# Design review: a nanobody against threonylcarbamoyl-AMP synthase

The target was threonylcarbamoyl-AMP synthase from an Acidobacteriota bacterium.

Target sequence: MIITLETIDDKSLNGIAACLKSGGVIAYPTDTIYGMGCLASDSRAIEKIFKLKARDETKPMSLLCSSHDMLSKYCQPLTPIKKDLLRRLLPGPYTFILSANGNVPPALVGEPRKTVGLRIPRHDFCISIANYLNEAIITTSVNRSGEIPLNDPLAIDASFGSDLDAIVIHEPPLGQSSTILDITGEMPILIRAGAGIWPLS

Starting nanobody, numbered sequentially along its chain: QVQLQESGGGLVQAGGSLRLSCAASGTTFSAYDFGWYRQAPGKERELVAGINSDGVTAYADSVKSRFTISRDNAKNTVYLQMNSLKPEDTAVYYCAATSEDSGYTLYWGQGTQVTVSS

The two are predicted to dock like this:
Amino acid sequence: MIITLETIDDKSLNGIAACLKSGGVIAYPTDTIYGMGCLASDSRAIEKIFKLKARDETKPMSLLCSSHDMLSKYCQPLTPIKKDLLRRLLPGPYTFILSANGNVPPALVGEPRKTVGLRIPRHDFCISIANYLNEAIITTSVNRSGEIPLNDPLAIDASFGSDLDAIVIHEPPLGQSSTILDITGEMPILIRAGAGIWPLS
Amino acid sequence: QVQLQESGGGLVQAGGSLRLSCAASGTTFSAYDFGWYRQAPGKERELVAGINSDGVTAYADSVKSRFTISRDNAKNTVYLQMNSLKPEDTAVYYCAATSEDSGYTLYWGQGTQVTVSS
Repeated sequence: MIITLETIDDKSLNGIAACLKSGGVIAYPTDTIYGMGCLASDSRAIEKIFKLKARDETKPMSLLCSSHDMLSKYCQPLTPIKKDLLRRLLPGPYTFILSANGNVPPALVGEPRKTVGLRIPRHDFCISIANYLNEAIITTSVNRSGEIPLNDPLAIDASFGSDLDAIVIHEPPLGQSSTILDITGEMPILIRAGAGIWPLS
Repeated sequence: QVQLQESGGGLVQAGGSLRLSCAASGTTFSAYDFGWYRQAPGKERELVAGINSDGVTAYADSVKSRFTISRDNAKNTVYLQMNSLKPEDTAVYYCAATSEDSGYTLYWGQGTQVTVSS
């Protein structure tokens, strides 16, 4: 079902939140490209996404957070330098790989290093839905493993519409993947060049 | 699983140029993100340059304006053009590939030696 949001408010979010709480899998816009997701706490819905993507279950997906407070619930304590970096760049078109803590569902922990991918997208829907739920949402590209990600909601509907509980339309993504930085060690490591400027001037 | 094979390394005098190639197989090349990393003896492996599936690039400050990363989707190959080489560029250079589907695991090539003599 395609859901077009003109405004973000409790009325418009309530149906989507109920869908997610019922085990739903949705496609939704971000600041970068469309994401596919479910509630981070919903192990059955997470398993459904792995199967839909034909994705190796040892390759965990990232978490979408609404705020730095929510993000910090999923990672080991951050040094002041890492906190400053995150505050400068998030919300924004970045995915950070951080050391996971015990709050990360086991299916989402990267082995063997015990990592988690974390985002705070600069996008009103992303911020609002995760804040409304008070819970992180899975974020991954809308594709089957090895295929180019889809970023057009009509193309997503044609390819995945029977498998998705909703496809959200709101502010369209910019069309470039996030920049991915691993900051588990002392120095940031660029994993993927993307929409986020790196290195910083 | 993606397989990567680097070539084009060698011995070159300071101020010279080299072009590294990384041939990729075992996947849909156009959907992957690539990077060149280097490791000098006794040092940690560091990023040199990255290029994503959309052609967006990033460079380490130490190589900006001297090195250029590019990709040729028709040939399934990533290149690193290295100009104005300095002795401190001496290292083993590794191609790496990743995608979201790999959980951002980096798949590494075997490496190619670049030696810049003064």

All structures and effects on binding described here came from a structure prediction model, not from laboratory measurement.

## Round 1: p.Thr98Phe and p.Leu106Pro

With p.Thr98Phe and p.Leu106Pro in CDR3, the nanobody was predicted to bind much more weakly than its parent, the starting design. Both original residues had packed against target Ile191, whereas the variant could not be placed reliably. Phenylalanine may have crowded that surface, but the effects of the two changes could not be separated. The parent was kept.

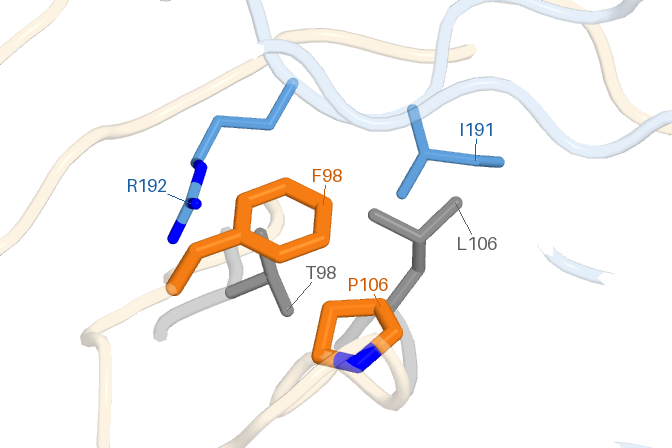
Close-up of p.Thr98Phe and p.Leu106Pro, with old side chains in gray, new ones in orange, and target Ile191 and Arg192 in blue. Dashes in these pictures mark polar contacts in a single prediction; the text counts only contacts that most of the models share.

## Round 2: p.Thr28Asn and p.Tyr104Ser

Combining p.Thr28Asn in CDR1 with p.Tyr104Ser in CDR3 gave a design predicted to bind far more weakly, and both were dropped. No dependable complex emerged. Binder Thr28 had made no consistent contact, while Tyr104 had rested on target Ile97 and Ile180, so lost hydrophobic packing was the likelier cause.

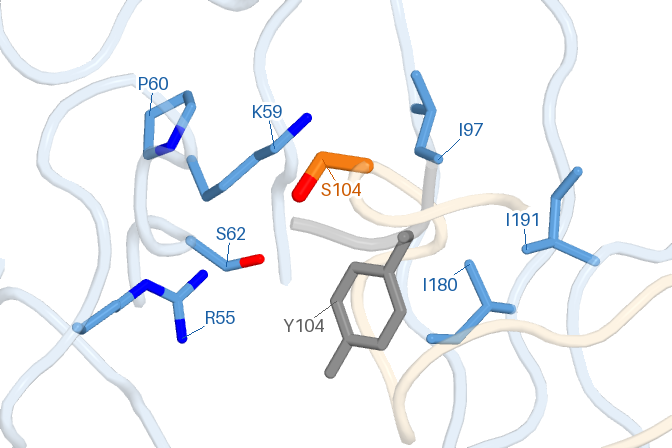
The p.Tyr104Ser change, overlaid on the parent's pose, with target residues including Ile97, Ile180 and Ile191.

## Round 3: p.Asp33Glu and p.Tyr104Glu

A variant carrying p.Asp33Glu in CDR1 and p.Tyr104Glu was predicted to bind much more weakly and was discarded. Binder Asp33 had lain against target Arg192, and Tyr104 against the target's isoleucines. A carboxylate would be a poor match for that nonpolar patch, although the new pose was too uncertain to confirm this.

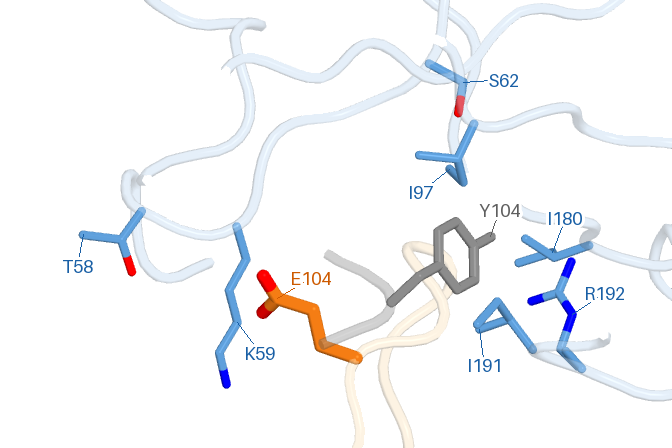
The p.Tyr104Glu change near target Lys59, Ile97, Ile180 and Ile191.

## Round 4: p.Glu100Asn and p.Ser102Ala

After the CDR3 changes p.Glu100Asn and p.Ser102Ala, the nanobody was predicted to bind more weakly, so the parent stood. Binder Glu100 had hydrogen-bonded to target Thr140 and Ser141. The shorter, neutral asparagine still reached Ser141 and kept a main-chain bond to target Arg55, but lost Thr140 and the Ser141 backbone, a plausible source of the decline. Binder residue 102 only grazed target Lys59 in either form.

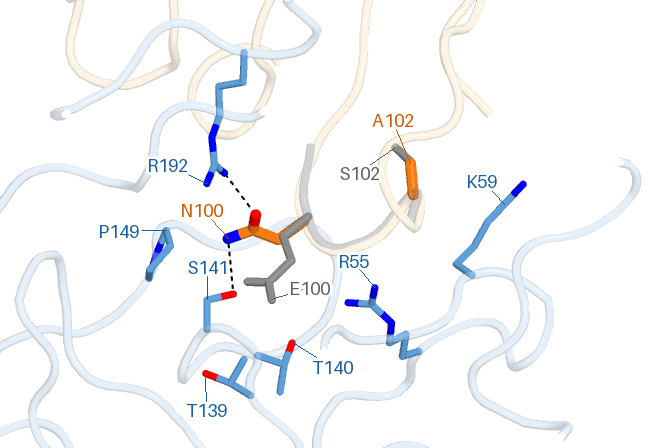
The p.Glu100Asn and p.Ser102Ala changes with target Arg55, Lys59, Thr140 and Ser141.

## Round 5: p.Gly103Phe and p.Tyr107Trp

The design with p.Gly103Phe and p.Tyr107Trp, both in CDR3, was predicted to bind more weakly and was not kept. Where binder Gly103 had scarcely met the target, phenylalanine packed against target Thr58 to Pro60, Gly110 and Glu111. Binder Asp101 gained a salt bridge to target Lys59, while binder residue 107 lost its faint contact with that lysine. These mostly added contacts did not explain the result; the loop may have needed glycine's backbone freedom.

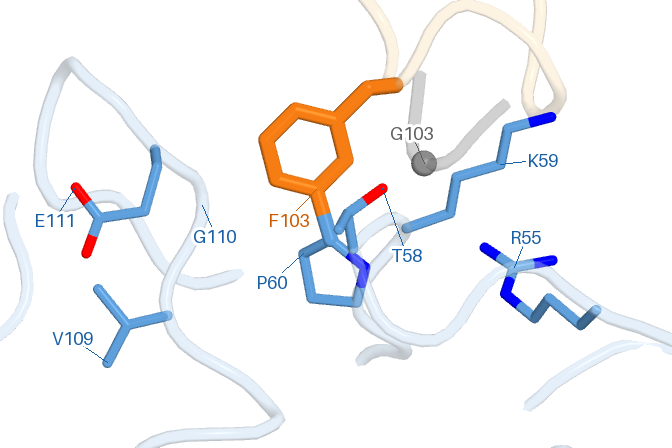
The p.Gly103Phe change among target Thr58, Lys59, Pro60, Gly110 and Glu111.

## Round 6: p.Tyr104His

With p.Tyr104His alone, the nanobody was predicted to bind far more weakly, and the parent remained. The variant had no trustworthy pose. In this parent's arrangement, the smaller, more polar ring probably could not replace tyrosine against target Ile97 and Ile180.

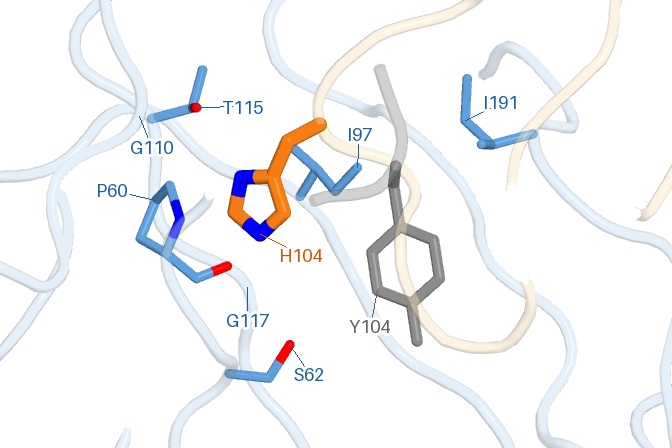
The p.Tyr104His change, superimposed on the parent's pose, with target Pro60, Ile97, Thr115 and Ile191.

## Round 7: p.Asp33Val and p.Tyr104Phe

Pairing p.Asp33Val with p.Tyr104Phe produced a nanobody predicted to bind more weakly, and neither change was retained. It adopted a different pose, with binder Val33 against target Ile191 instead of Arg192. Binder Phe104 kept target Ile97 and Ile180 and added Ile191. The extra nonpolar packing offered no clear explanation for the decline.

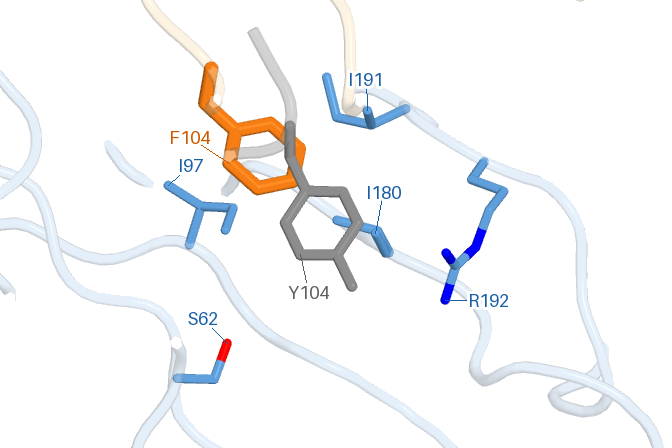
The p.Tyr104Phe change beside target Ile97, Ile180 and Ile191.

## Round 8: p.Glu100Asp

The single change p.Glu100Asp was predicted to make the nanobody bind much more weakly and was rejected. No reliable pose was found. Aspartate preserves the charge but is a methylene shorter, which suggested that binder Glu100 needed its full reach to bond with target Thr140 and Ser141.

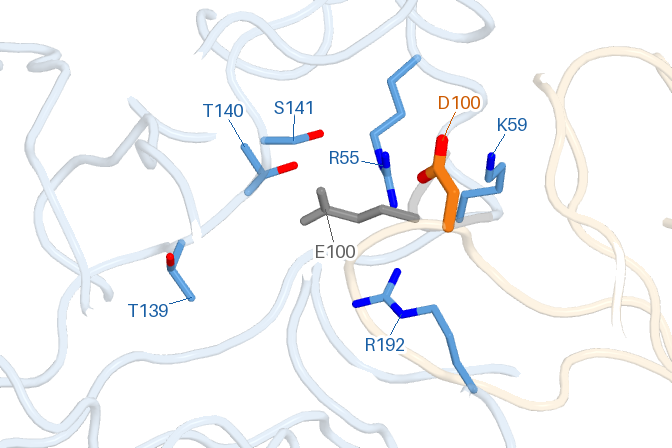
The p.Glu100Asp change with target Arg55, Thr140, Ser141 and Arg192.

## Round 9: p.Tyr104Glu and p.Leu106Ile

Together, p.Tyr104Glu and p.Leu106Ile gave a variant predicted to bind more weakly, leaving the parent in place. The nanobody docked differently. Its Glu104 kept target Ile97, lost Ile180, and hydrogen-bonded to Thr115 and the backbones of Gly110 and Val116. Binder residue 106 moved from target Ile191 to Thr58, Lys59 and Pro60. The new polar partners apparently did not repay the loss of the original packing.

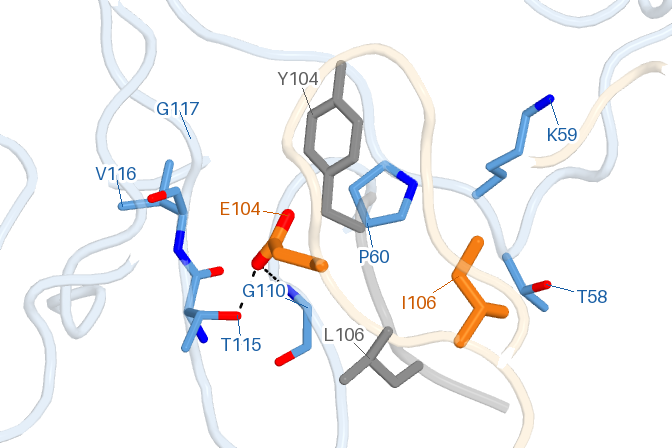
The p.Tyr104Glu and p.Leu106Ile changes, with the parent overlaid on the new pose, near target Lys59, Pro60, Gly110, Thr115 and Val116.

## Round 10: p.Asp33Asn and p.Asp101Ala

Carrying p.Asp33Asn in CDR1 and p.Asp101Ala in CDR3, the nanobody was predicted to bind much more tightly and became the parent. Binder Asn33 stayed against target Arg192 while gaining packing on Ile191 and a hydrogen bond to its backbone. Binder Ala101 made no lasting contact, giving up aspartate's salt bridge to target Arg55 and its contacts with Ser145 and Gly146.

The pose shifted, bringing the binder's framework residues Arg45 and Leu47 onto target Met187 and Pro199, respectively. Unlike aspartate, asparagine can donate a hydrogen bond to a strand's backbone, and releasing residue 101 may have allowed the move. Neither change was tested alone.

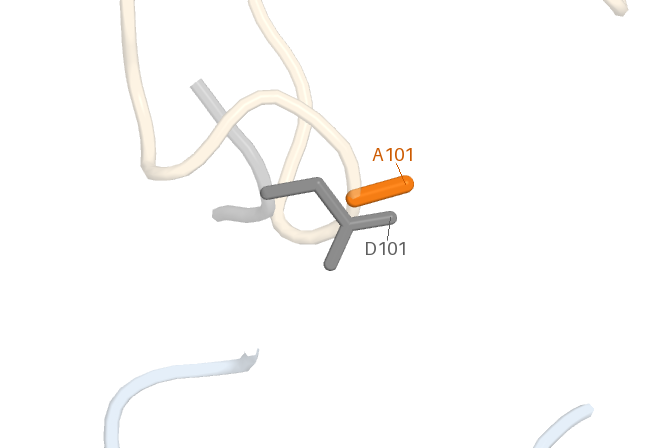
The p.Asp101Ala change, with the parent overlaid on the new pose and no target residue near enough to draw.

## Round 11: p.Leu106Pro

On its own, p.Leu106Pro yielded a design predicted to bind more tightly, and it was carried forward. Leucine and proline both packed against target Ile189. Nearby, binder Thr98 gained a hydrogen bond to the backbone of target Ile191, and binder Glu100 gained packing on target Ile180 and Arg192, though binder Asn52 lost Arg192. Proline may have stiffened CDR3 in a shape suited to the shifted pose. Its showing in round 1 could have reflected either the accompanying phenylalanine or the earlier parent.

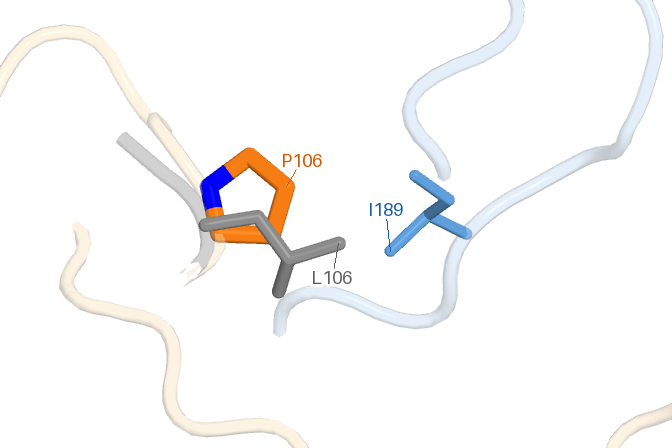
The p.Leu106Pro change beside target Ile189.

## Round 12: p.Thr98Ala and p.Tyr104His

The nanobody with p.Thr98Ala and p.Tyr104His was predicted to bind more tightly and replaced the parent. Binder Ala98 lost threonine's hydrogen bond but still packed against target Ile191. Binder residue 104 left target Pro60, Ile97 and Ile191, and its backbone now bonded to target Arg113.

The same histidine had been very costly in round 6. With the pose shifted and alanine alongside it, the loop presumably depended less on tyrosine packing, although the gain could not be assigned to either change.

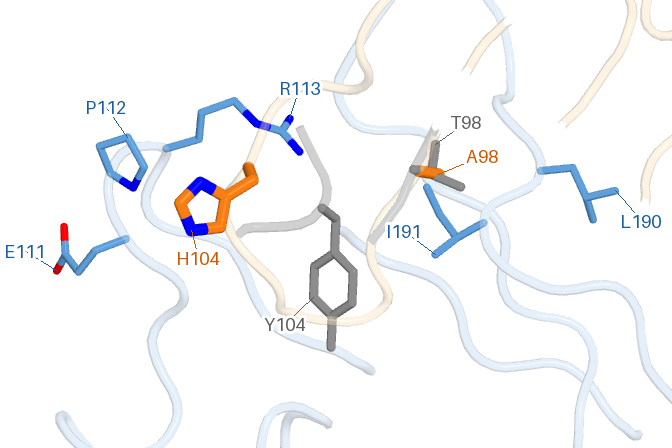
The p.Tyr104His and p.Thr98Ala changes, with the parent superimposed on the new pose, near target Glu111 to Arg113, Leu190 and Ile191.

## Round 13: p.Glu100Asp and p.Gly103Ser

Introducing p.Glu100Asp and p.Gly103Ser gave a variant predicted to bind far more weakly, and it was set aside. Binder Asp100 retained glutamate's salt bridge to target Arg192 but not its packing. Binder Gly103 had bonded through its backbone to target Arg113 and Thr115, whereas serine engaged Gly110 and Glu111 instead. Shorter reach, lost backbone bonds or both could have been responsible.

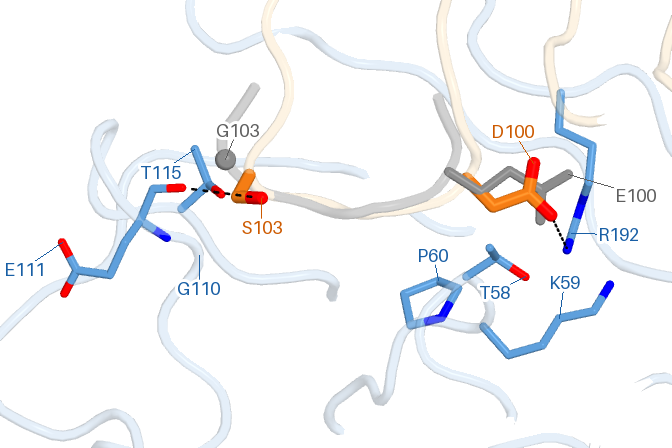
The p.Gly103Ser and p.Glu100Asp changes with target Gly110, Glu111, Thr115 and Arg192.

## Round 14: p.Asn33Phe and p.Gly50Lys

With p.Asn33Phe in CDR1 and p.Gly50Lys in CDR2, the design was predicted to bind much more weakly, so the parent stayed. The variant had no credible placement. Phenylalanine's side chain could not reproduce asparagine's hydrogen bond to the backbone of target Ile191, and lysine added bulk and charge where glycine had just brushed target Leu190. Either might have disrupted the fit along this strand.

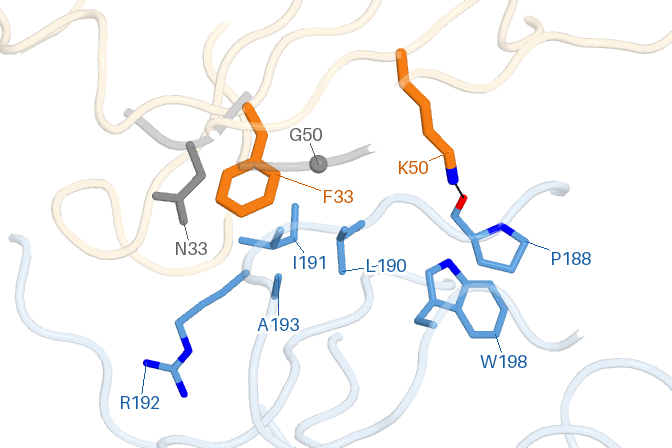
The p.Asn33Phe and p.Gly50Lys changes with target Leu190 to Ala193 and Trp198.

## Round 15: p.Asn52His and p.Ser102Asn

The combination of p.Asn52His in CDR2 and p.Ser102Asn in CDR3 was predicted to bind far more weakly and was dropped. Binder Asn52 had packed against target Arg192 and Ala193 and bonded to the latter's backbone, while binder Ser102 had made only glancing contacts. Histidine may have fitted asparagine's site poorly, but the variant's pose was too uncertain to tell.

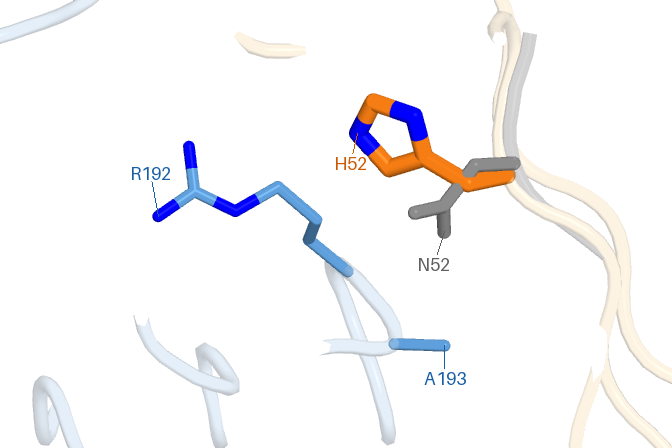
The p.Asn52His change, overlaid on the parent's pose, beside target Arg192 and Ala193.

## Round 16: p.Ser102Gly

After p.Ser102Gly, the nanobody was predicted to bind more weakly, and serine was retained. Both residues only skimmed the target around Pro60, Gly110 and Thr115, so local contacts explained little. Binder Leu47 moved from target Pro199 to Trp198, and binder Thr105 gained packing on target Arg113. Another glycine beside binder Gly103 may have made CDR3 too flexible.

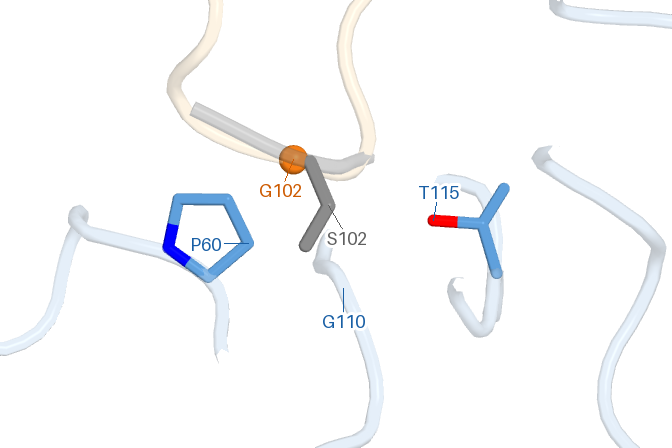
The p.Ser102Gly change near target Pro60, Gly110 and Thr115.

## Round 17: p.Thr57Met

Predicted binding was essentially unchanged by p.Thr57Met in CDR2, and the change was not adopted. Threonine and methionine each made only marginal contact with target Ala193, consistent with a position at the rim of the interface.

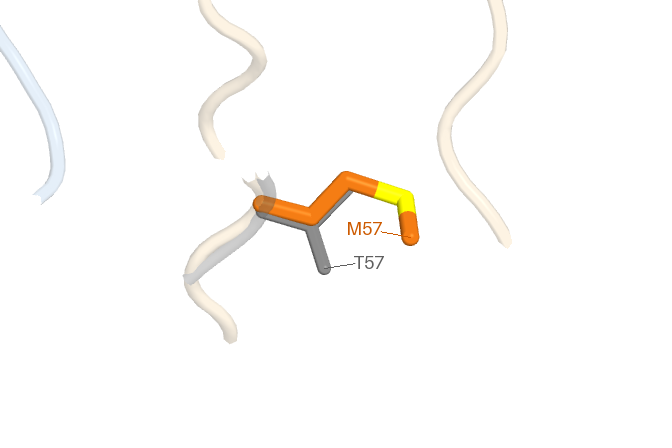
The p.Thr57Met change, with no target residue close enough to show.

## Round 18: p.Tyr59Met and p.Gly103His

A design with p.Tyr59Met in CDR2 and p.Gly103His in CDR3 was predicted to bind more weakly and was not taken forward. Binder residue 59 remained at the fringe near target Trp198. Binder His103 lay against target Gly110 without glycine's backbone bonds to Arg113 and Thr115, and binder His104 also lost its bond to Arg113. Disruption of this network seemed the likelier cause. As in rounds 13 and 16, binder Leu47 slipped from target Pro199 to Trp198.

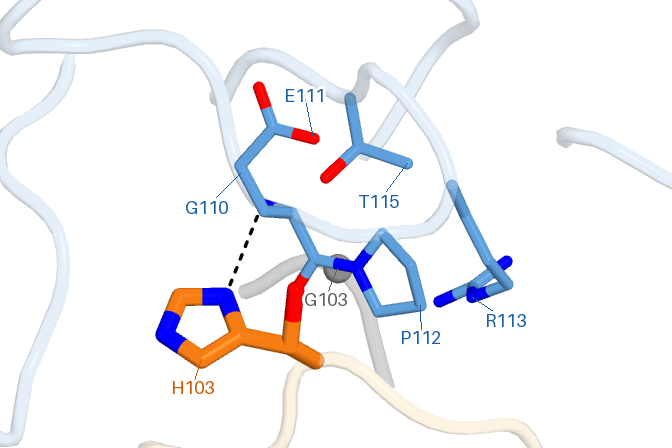
The p.Gly103His change with target Gly110 to Arg113 and Thr115.

## The final design

The best design came from round 12 and was predicted to bind much more tightly than the starting nanobody, with a confidently modelled interface. It carried p.Asp33Asn, p.Thr98Ala, p.Asp101Ala, p.Tyr104His and p.Leu106Pro.

Final sequence: QVQLQESGGGLVQAGGSLRLSCAASGTTFSAYNFGWYRQAPGKERELVAGINSDGVTAYADSVKSRFTISRDNAKNTVYLQMNSLKPEDTAVYYCAAASEASGHTPYWGQGTQVTVSS

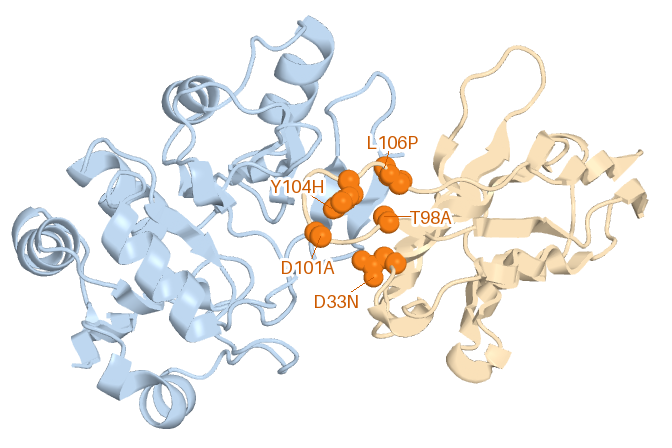
The whole final complex, with the target in pale blue, the binder in pale orange, and side chains that differ from the start as orange spheres.

## What this target wants from a binder

The predictions favored a binder that followed the target from Met187 to Ala193, bonding to its backbone and covering its nonpolar side chains. Binder Asn33, Tyr37 and Asn52 hydrogen-bonded to the backbones of target Ile191, Leu190 and Ala193, respectively. The binder's compact Ala98 and Pro106 covered target Ile191 and Ile189. Its framework, which was never varied, added Tyr37, Arg45 and Trp108 on target Met187, and Leu47 on target Leu190 and Pro199.

In CDR3, the predictions favored glutamate at 100, long enough to both pack and pair with target Arg192. They also favored serine at 102 and glycine at 103, in a loop where binder residues 103 to 105 bonded to target Arg113. The preference at binder position 104 depended on context: tyrosine suited the starting pose, while histidine was accepted in the shifted pose alongside Ala98.

The predictions argued against shortening binder residue 100 or putting glycine at 102. Any side chain tried at 103, and bulky residues at 33, 50, 52 or 98, also fared poorly, though only as parts of paired changes. Extra contacts did not ensure tighter predicted binding, and changes rejected in one pose proved worth retesting once the pose had moved.